# Side-chain swaps in a nanobody against a thioredoxin-like protein

The target is a thioredoxin-like fold domain-containing protein from Streptomyces, possibly just one domain of it.

Target sequence: MTPANTTGDEGTTLYYGDLSAPHVLQVFLEMRDRASARMAKALLDTIQKGADDGKYAVKFHFAGTMDDTVGGNGDQKALGALAAASDEGQKQFIAYLGALFDHQPFPPAEDKFSQGSVLLSVAGDVDGLRSDGFDRKISDDTYLTWAGESISTFETFGLPGTPAVWFDQENIPVTTVEGEVDTDPQKFLAAIRTS

Starting nanobody (VHH): EVQLVESGGGLVQAGGSLRLFCAASGFSLRYFDMAWLRQAPGKRREWVALIEQDGDGYYADSVKDRFTISRDNAKNTVSLQMNSLKPEDTAIYFCARLAGGSRPLWGQGTQVTVSS

Structure prediction before any mutation:
Amino acid sequence: MTPANTTGDEGTTLYYGDLSAPHVLQVFLEMRDRASARMAKALLDTIQKGADDGKYAVKFHFAGTMDDTVGGNGDQKALGALAAASDEGQKQFIAYLGALFDHQPFPPAEDKFSQGSVLLSVAGDVDGLRSDGFDRKISDDTYLTWAGESISTFETFGLPGTPAVWFDQENIPVTTVEGEVDTDPQKFLAAIRTS
Amino acid sequence: EVQLVESGGGLVQAGGSLRLFCAASGFSLRYFDMAWLRQAPGKRREWVALIEQDGDGYYADSVKDRFTISRDNAKNTVSLQMNSLKPEDTAIYFCARLAGGSRPLWGQGTQVTVSS
């Protein structure tokens, strides 16, 4: 079963914005990765605004390597919940993405995103997201298999890690050479302004 | 060459203690969260302990209050102090370097055997 607002082969890539936009921003994240949460906190609103202005569409790609490394399935479950939010609309999807990162469990071994009750509680922060239909998709793991396929698609990019951002086909640095997340939205905007 | 090498395993009586060491080479571990995992025969690899870049340690419920993870960034090592050992702690113990979106770097492991 494929969620709304997907693209790519087999419909495994969630997108935000209008795919007819002149550019594509590709954002690579992992829901159980603290660096991904730091980048989202710093840049997700800026990324959303550019898409809302029609400058690009955003393709979101999600890894699941922490599920394999420290156990659990919180990467996969959170991605399945994001898929359910995408069925409600792109605005709901991106707001839920931000809310999940704001409530990201730590340490990564505390696999609280594997709990449907936690996913639903966070969804309560997103205006109009909770419904009998949405809640049932979380409780029934409607998109869990799709999320596994989407994680497999992430692996085909061969990235060295998350977070990462590509503008069109060009890597936009979002981490320093030491691996710290660069949280400056103006630096990010400068890097994508020229084309 | 980038690698992790575990040491300090061995045979110990139930109730005894061991200290495991993990030496990193080819990179500075100060920039990474590090973990210990273990694998018993016929079982999946499971998480044991994690230490953040800043030195905060976290533990699986089965080892909490018995095991302590620590790091020495100057020596480029991570260690695991294991106290009050039980037969169910018998496993190969692996050190791992963690990173989001990529597979962890693993060591080859060190055997811990706890006899009753």

The site spans helices and loops. The binder's CDR2 and framework meet target F106, P107, P108 and A109, while CDR1 rests against target E178. CDR3 reaches target T65 and T69 and the loop carrying P160 and T162. Numbering is sequential along each chain and follows no antibody scheme.

All structures are predicted, and each effect reflects a computed assessment of the interface, not a measurement. Every variant is made from and compared with the best design so far, called the reference.

## 1. Y58→F

What does Y58→F do in CDR2?

Result: Predicted binding is essentially unchanged, and the swap is not kept. Either ring lies against target F106 and P107, so the tyrosine hydroxyl appears to add little.

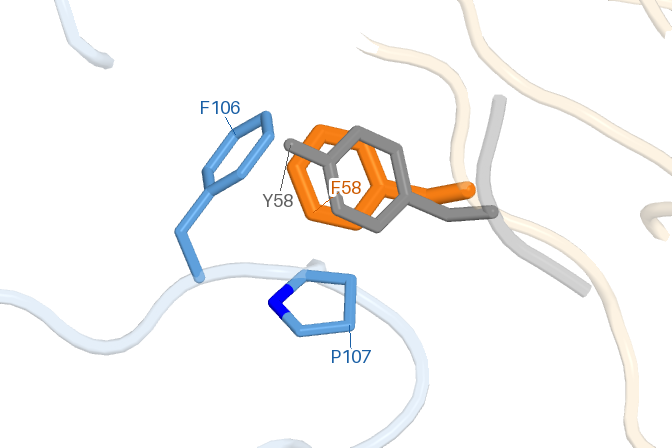
Y58→F beside target F106 and P107, with the old side chain gray, the new one orange and target residues blue. The close-ups each come from a single predicted structure, whose polar contacts are dashed; the text follows the consensus of the predictions, so the two can differ.

## 2. S102→D

How does S102→D in CDR3 fare?

Result: The variant ranks far worse and is dropped. Serine hydrogen-bonds to the backbone of target P160, whereas the aspartate variant cannot be placed reliably. A carboxylate may be a poor substitute for a hydroxyl donor there, though the uncertain structure cannot confirm this.

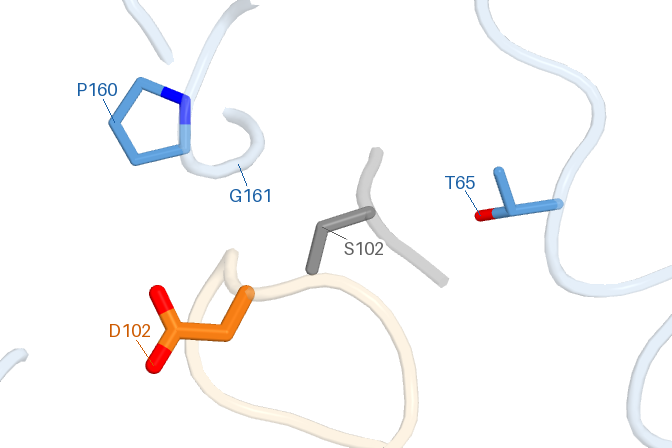
S102→D laid onto the reference pose, with target T65, P160 and G161.

## 3. A99→P and S102→T

What follows from pairing A99→P with S102→T in CDR3?

Result: The pair comes out ahead in the prediction and becomes the reference. Alanine only grazes target T65, while proline packs against M66. Threonine gives up serine's hydrogen bond and just brushes target P160 and G161.

The binder also shifts: framework L37 and R45 reach target T69, while binder G100 and G101 lose hydrogen bonds to target T162 and E30, respectively. Proline may usefully stiffen the loop, but neither swap can be credited alone.

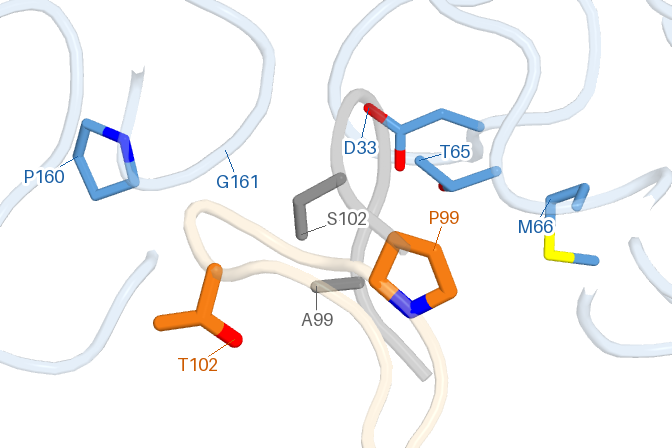
A99→P and S102→T with target T65, M66, P160 and G161, the old binder laid onto the new pose.

## 4. T102→F

What happens with T102→F at the same CDR3 position?

Result: Predicted binding is improved, and F102 is carried forward. Where threonine hardly meets target P160 and G161, phenylalanine rests on G179. Glycine leaves its backbone exposed, which plausibly suits a flat ring. Elsewhere, binder E52 gains contact with target F106, and binder W47 leaves target P107.

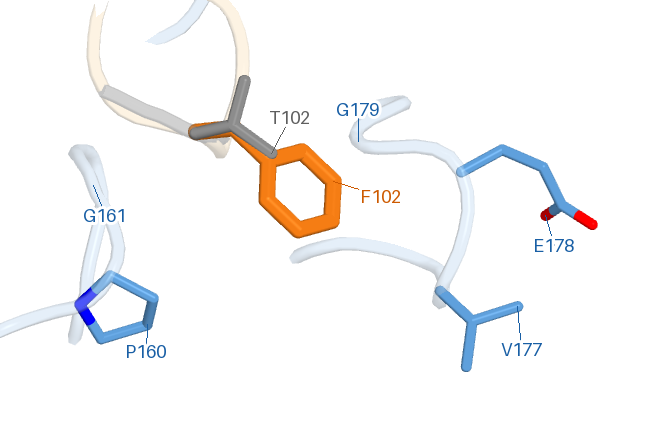
T102→F with target P160, G161 and V177 to G179.

## 5. Y31→G

How does CDR1 respond to Y31→G?

Result: The swap is predicted to be highly damaging, so Y31 stays. The ring's packing on target E178 gives way to a backbone hydrogen bond with that residue, and binder F32 moves against target E178 and G179. These gains apparently cannot replace the tyrosine, and glycine may also loosen the loop.

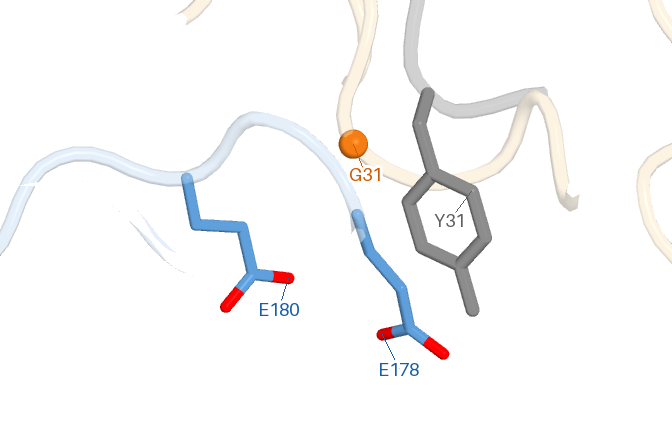
Y31→G with target E178 and E180.

## 6. G101→D and R103→G

What is the effect of G101→D together with R103→G in CDR3?

Result: This variant falls far behind in the prediction and is set aside. In the reference, binder G101 and R103 make backbone hydrogen bonds with target T162 and P160, and R103 forms a salt bridge with target E155. The variant has no dependable pose. Removing a positive charge and adding a negative one near an acidic surface could be the cause, but the two effects cannot be separated.

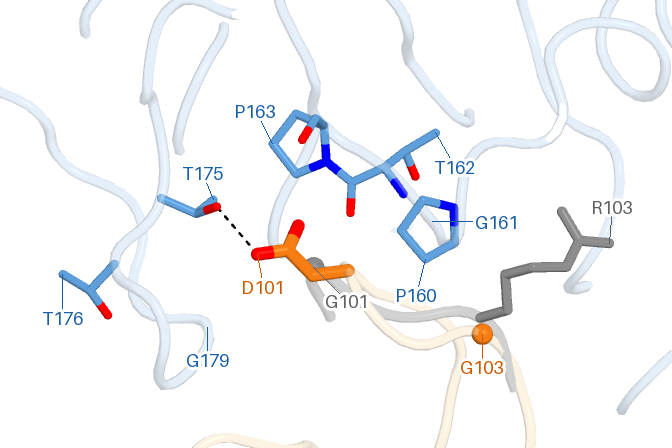
G101→D and R103→G with target P160 to P163, T175 and G179.

## 7. F32→W and E52→D

How do F32→W in CDR1 and E52→D in CDR2 fare together?

Result: The combination is computed to be strongly unfavorable and is not kept. Phenylalanine scarcely reaches target E178, whereas tryptophan bonds to its backbone and packs on E178 and G179. The shorter D52 retains target F106 but loses the salt bridge to R34, and binder R103 loses its bridge to target E155. Those losses may outweigh the new packing, though either swap could be responsible.

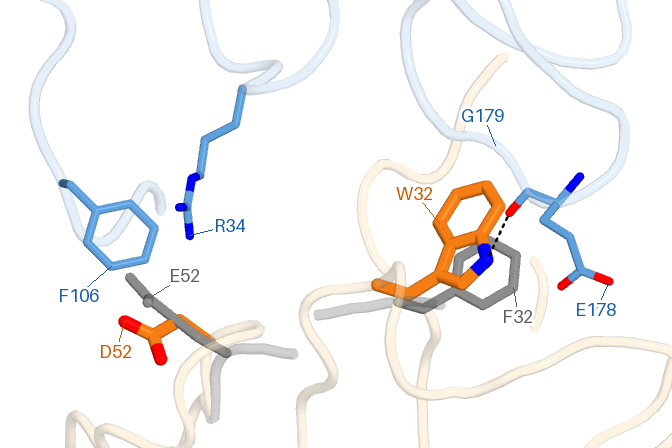
F32→W and E52→D with target R34, F106, E178 and G179.

## 8. E52→W and P104→T

What about E52→W in CDR2 with P104→T in CDR3?

Result: The variant ranks worse, and the reference stands. Tryptophan trades the salt bridge with target R34 for packing on R34, F106 and P108. Threonine hydrogen-bonds to target T69 but lacks proline's contact with T65. Lost charge pairing or a more flexible CDR3 might each account for the decline.

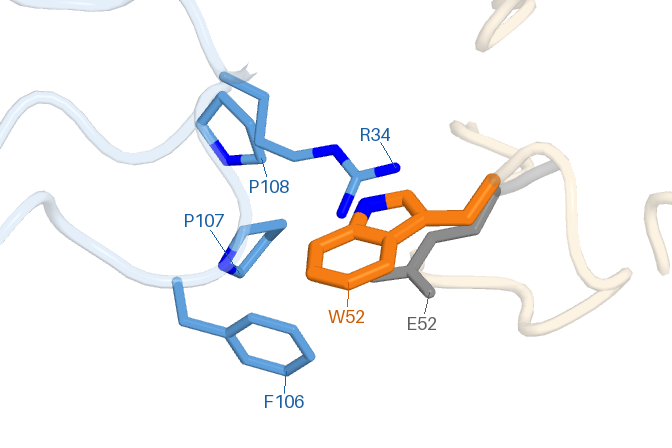
E52→W with target R34 and F106 to P108.

## 9. Y58→R

Does Y58→R in CDR2 change the picture?

Result: Predicted binding is reduced, so tyrosine remains. Arginine still touches target F106 and P107, but a flexible, charged chain probably matches these nonpolar rings less well than an aromatic one does. Binder R45 also loses a hydrogen bond to the backbone of target D68.

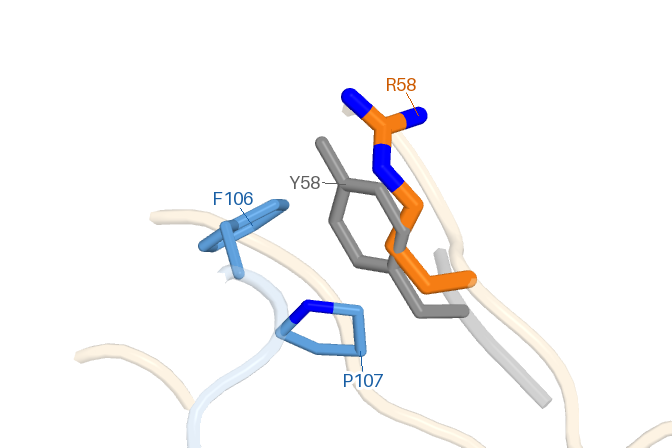
Y58→R with target F106 and P107.

## 10. G101→V

Where does G101→V in CDR3 leave the design?

Result: The swap is predicted to be advantageous and joins the reference. Valine keeps the backbone hydrogen bond with target T162 and adds packing on T175 and G179, suggesting that it fills space glycine leaves empty. Binder W47 and L50 gain contacts along target F106 to A109, while binder L37 and P104 lose theirs with target T69.

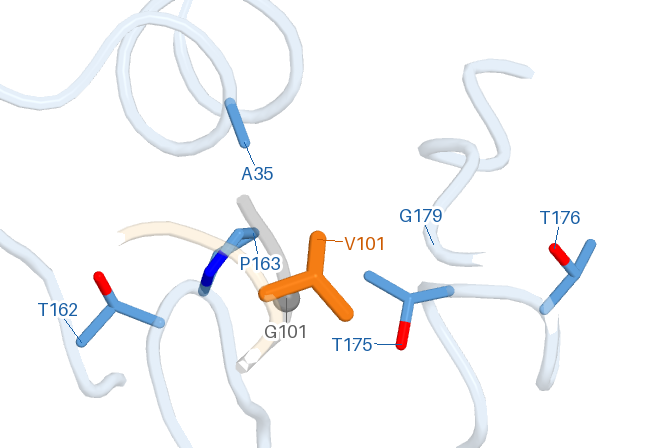
G101→V with target T162, P163, T175 and G179.

## 11. E52→D

What does E52→D in CDR2 do on its own?

Result: This variant ranks better and becomes the reference. Aspartate again keeps target F106 and gives up the salt bridge with R34, but now binder Q53 gains a hydrogen bond to that arginine. The shorter acid may give its neighbor room. This casts suspicion on F32→W in variant 7, although that design also lacks V101.

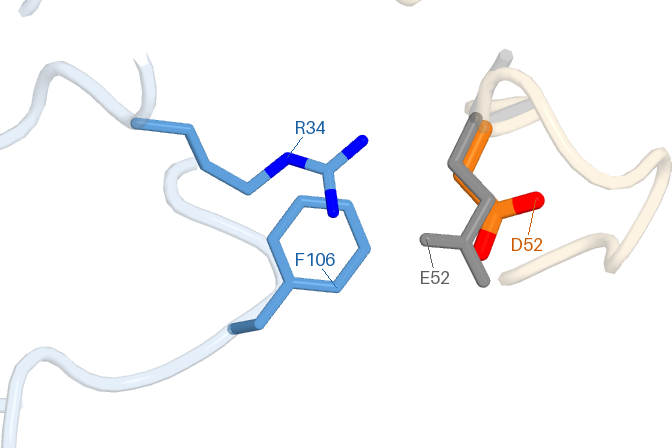
E52→D with target R34 and F106.

## 12. Y58→F

How does Y58→F fare with binder D52 and V101 in place?

Result: It is predicted to be tolerated, with no clear gain, and the reference keeps tyrosine. Both rings again cover target F106 and P107, supporting the idea that the ring matters more than its hydroxyl.

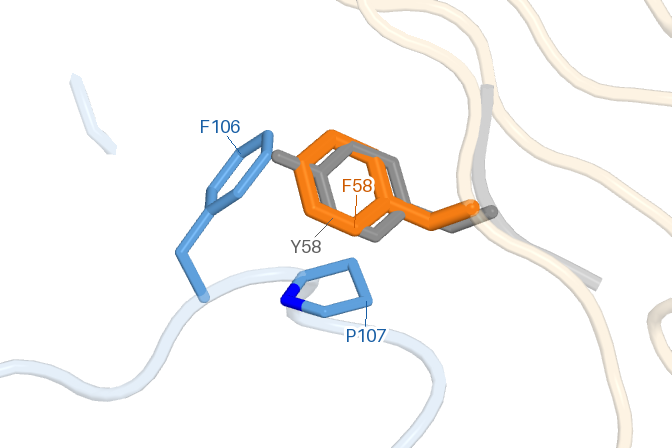
Y58→F beside target F106 and P107.

## 13. D33→Y

What comes of D33→Y in the binder's CDR1?

Result: Predicted binding is greatly reduced, and aspartate is retained. Binder D33 forms a salt bridge with target R34 and touches F106. Tyrosine packs on target F106 and P108 but cannot pair charges. With position 52 no longer bridging to that arginine, this acid may be especially hard to spare.

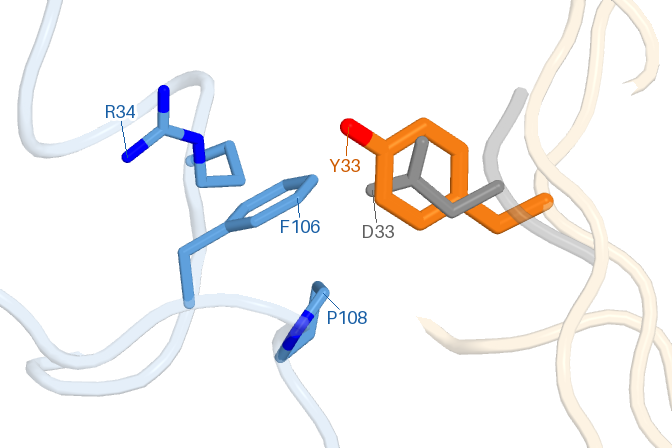
Binder D33→Y with target R34, F106 and P108.

## 14. Y58→E

How does Y58→E in CDR2 compare?

Result: It ranks far worse and is discarded. Glutamate holds on to target P107 but loses F106, and binder Q53 loses its bond to target R34. The missing ring is a likely cause. Repulsion from nearby target E110 could explain why the drop is larger than with arginine.

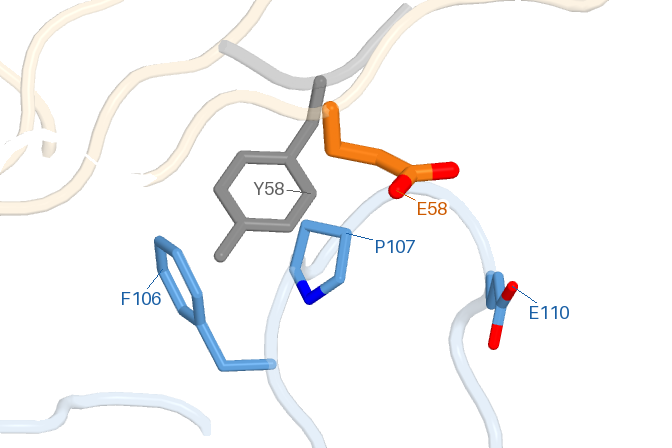
Y58→E with target F106, P107 and E110.

## 15. P99→H

What does P99→H do in CDR3?

Result: The swap is computed to be very unfavorable, so proline stays. Proline nestles against target T65, M66 and T69, whereas histidine only skims A35. Binder D33 and L50 also lose contact with target F106. The larger, polar ring probably fits poorly and no longer constrains the loop.

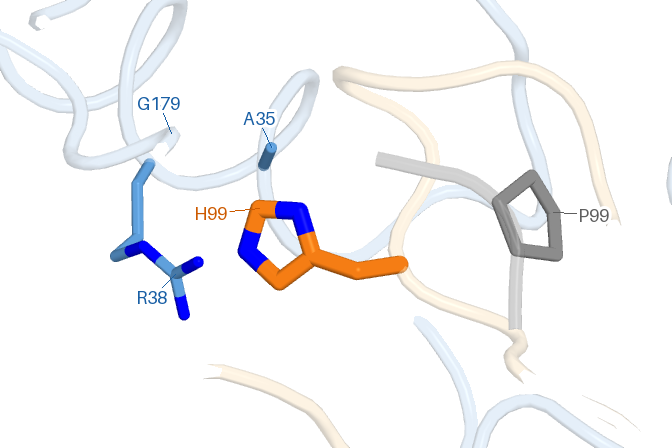
P99→H with target A35, R38 and G179, the old binder laid onto the new pose.

## What does this target want from a binder?

The best design is variant 11, which carries A99→P, S102→F, G101→V and E52→D. It ranks far better than the start, and its interface is predicted with confidence.

Final sequence: EVQLVESGGGLVQAGGSLRLFCAASGFSLRYFDMAWLRQAPGKRREWVALIDQDGDGYYADSVKDRFTISRDNAKNTVSLQMNSLKPEDTAIYFCARLPGVFRPLWGQGTQVTVSS

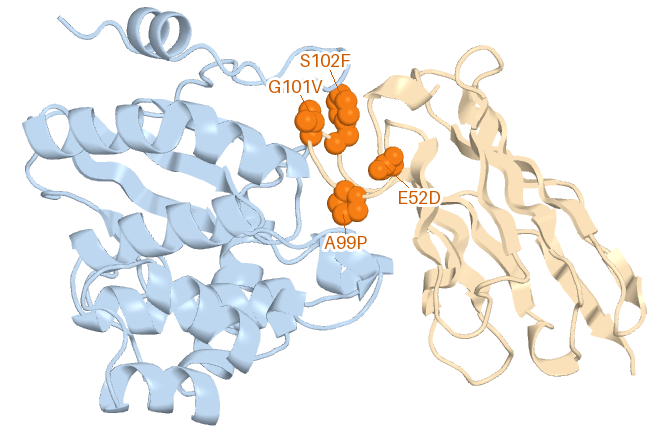
The final complex, with the target pale blue, the binder pale orange and side chains that differ from the start as orange spheres.

In CDR3, the predictions favor nonpolar side chains around a hydrogen-bonded backbone: proline at 99 against target T65, M66 and T69, valine at 101 against target T175 and G179, and phenylalanine at 102 over target G179. Binder R103 adds a salt bridge to target E155, though its contribution is never isolated.

In CDR1 and CDR2, they favor tyrosine at 31 against target E178, and tyrosine or phenylalanine at 58 against target F106 and P107. Near target R34, they prefer an acid at binder 33 and the shorter acid at 52, with binder Q53 supplying a hydrogen bond.

The predictions argue against charge at binder 58, glycine at 31, tyrosine at 33, histidine at 99 and aspartate at 102. Both tryptophan-containing pairs also fall behind, as does G101→D with R103→G. Added packing appears to help only when it preserves the existing charge pairs.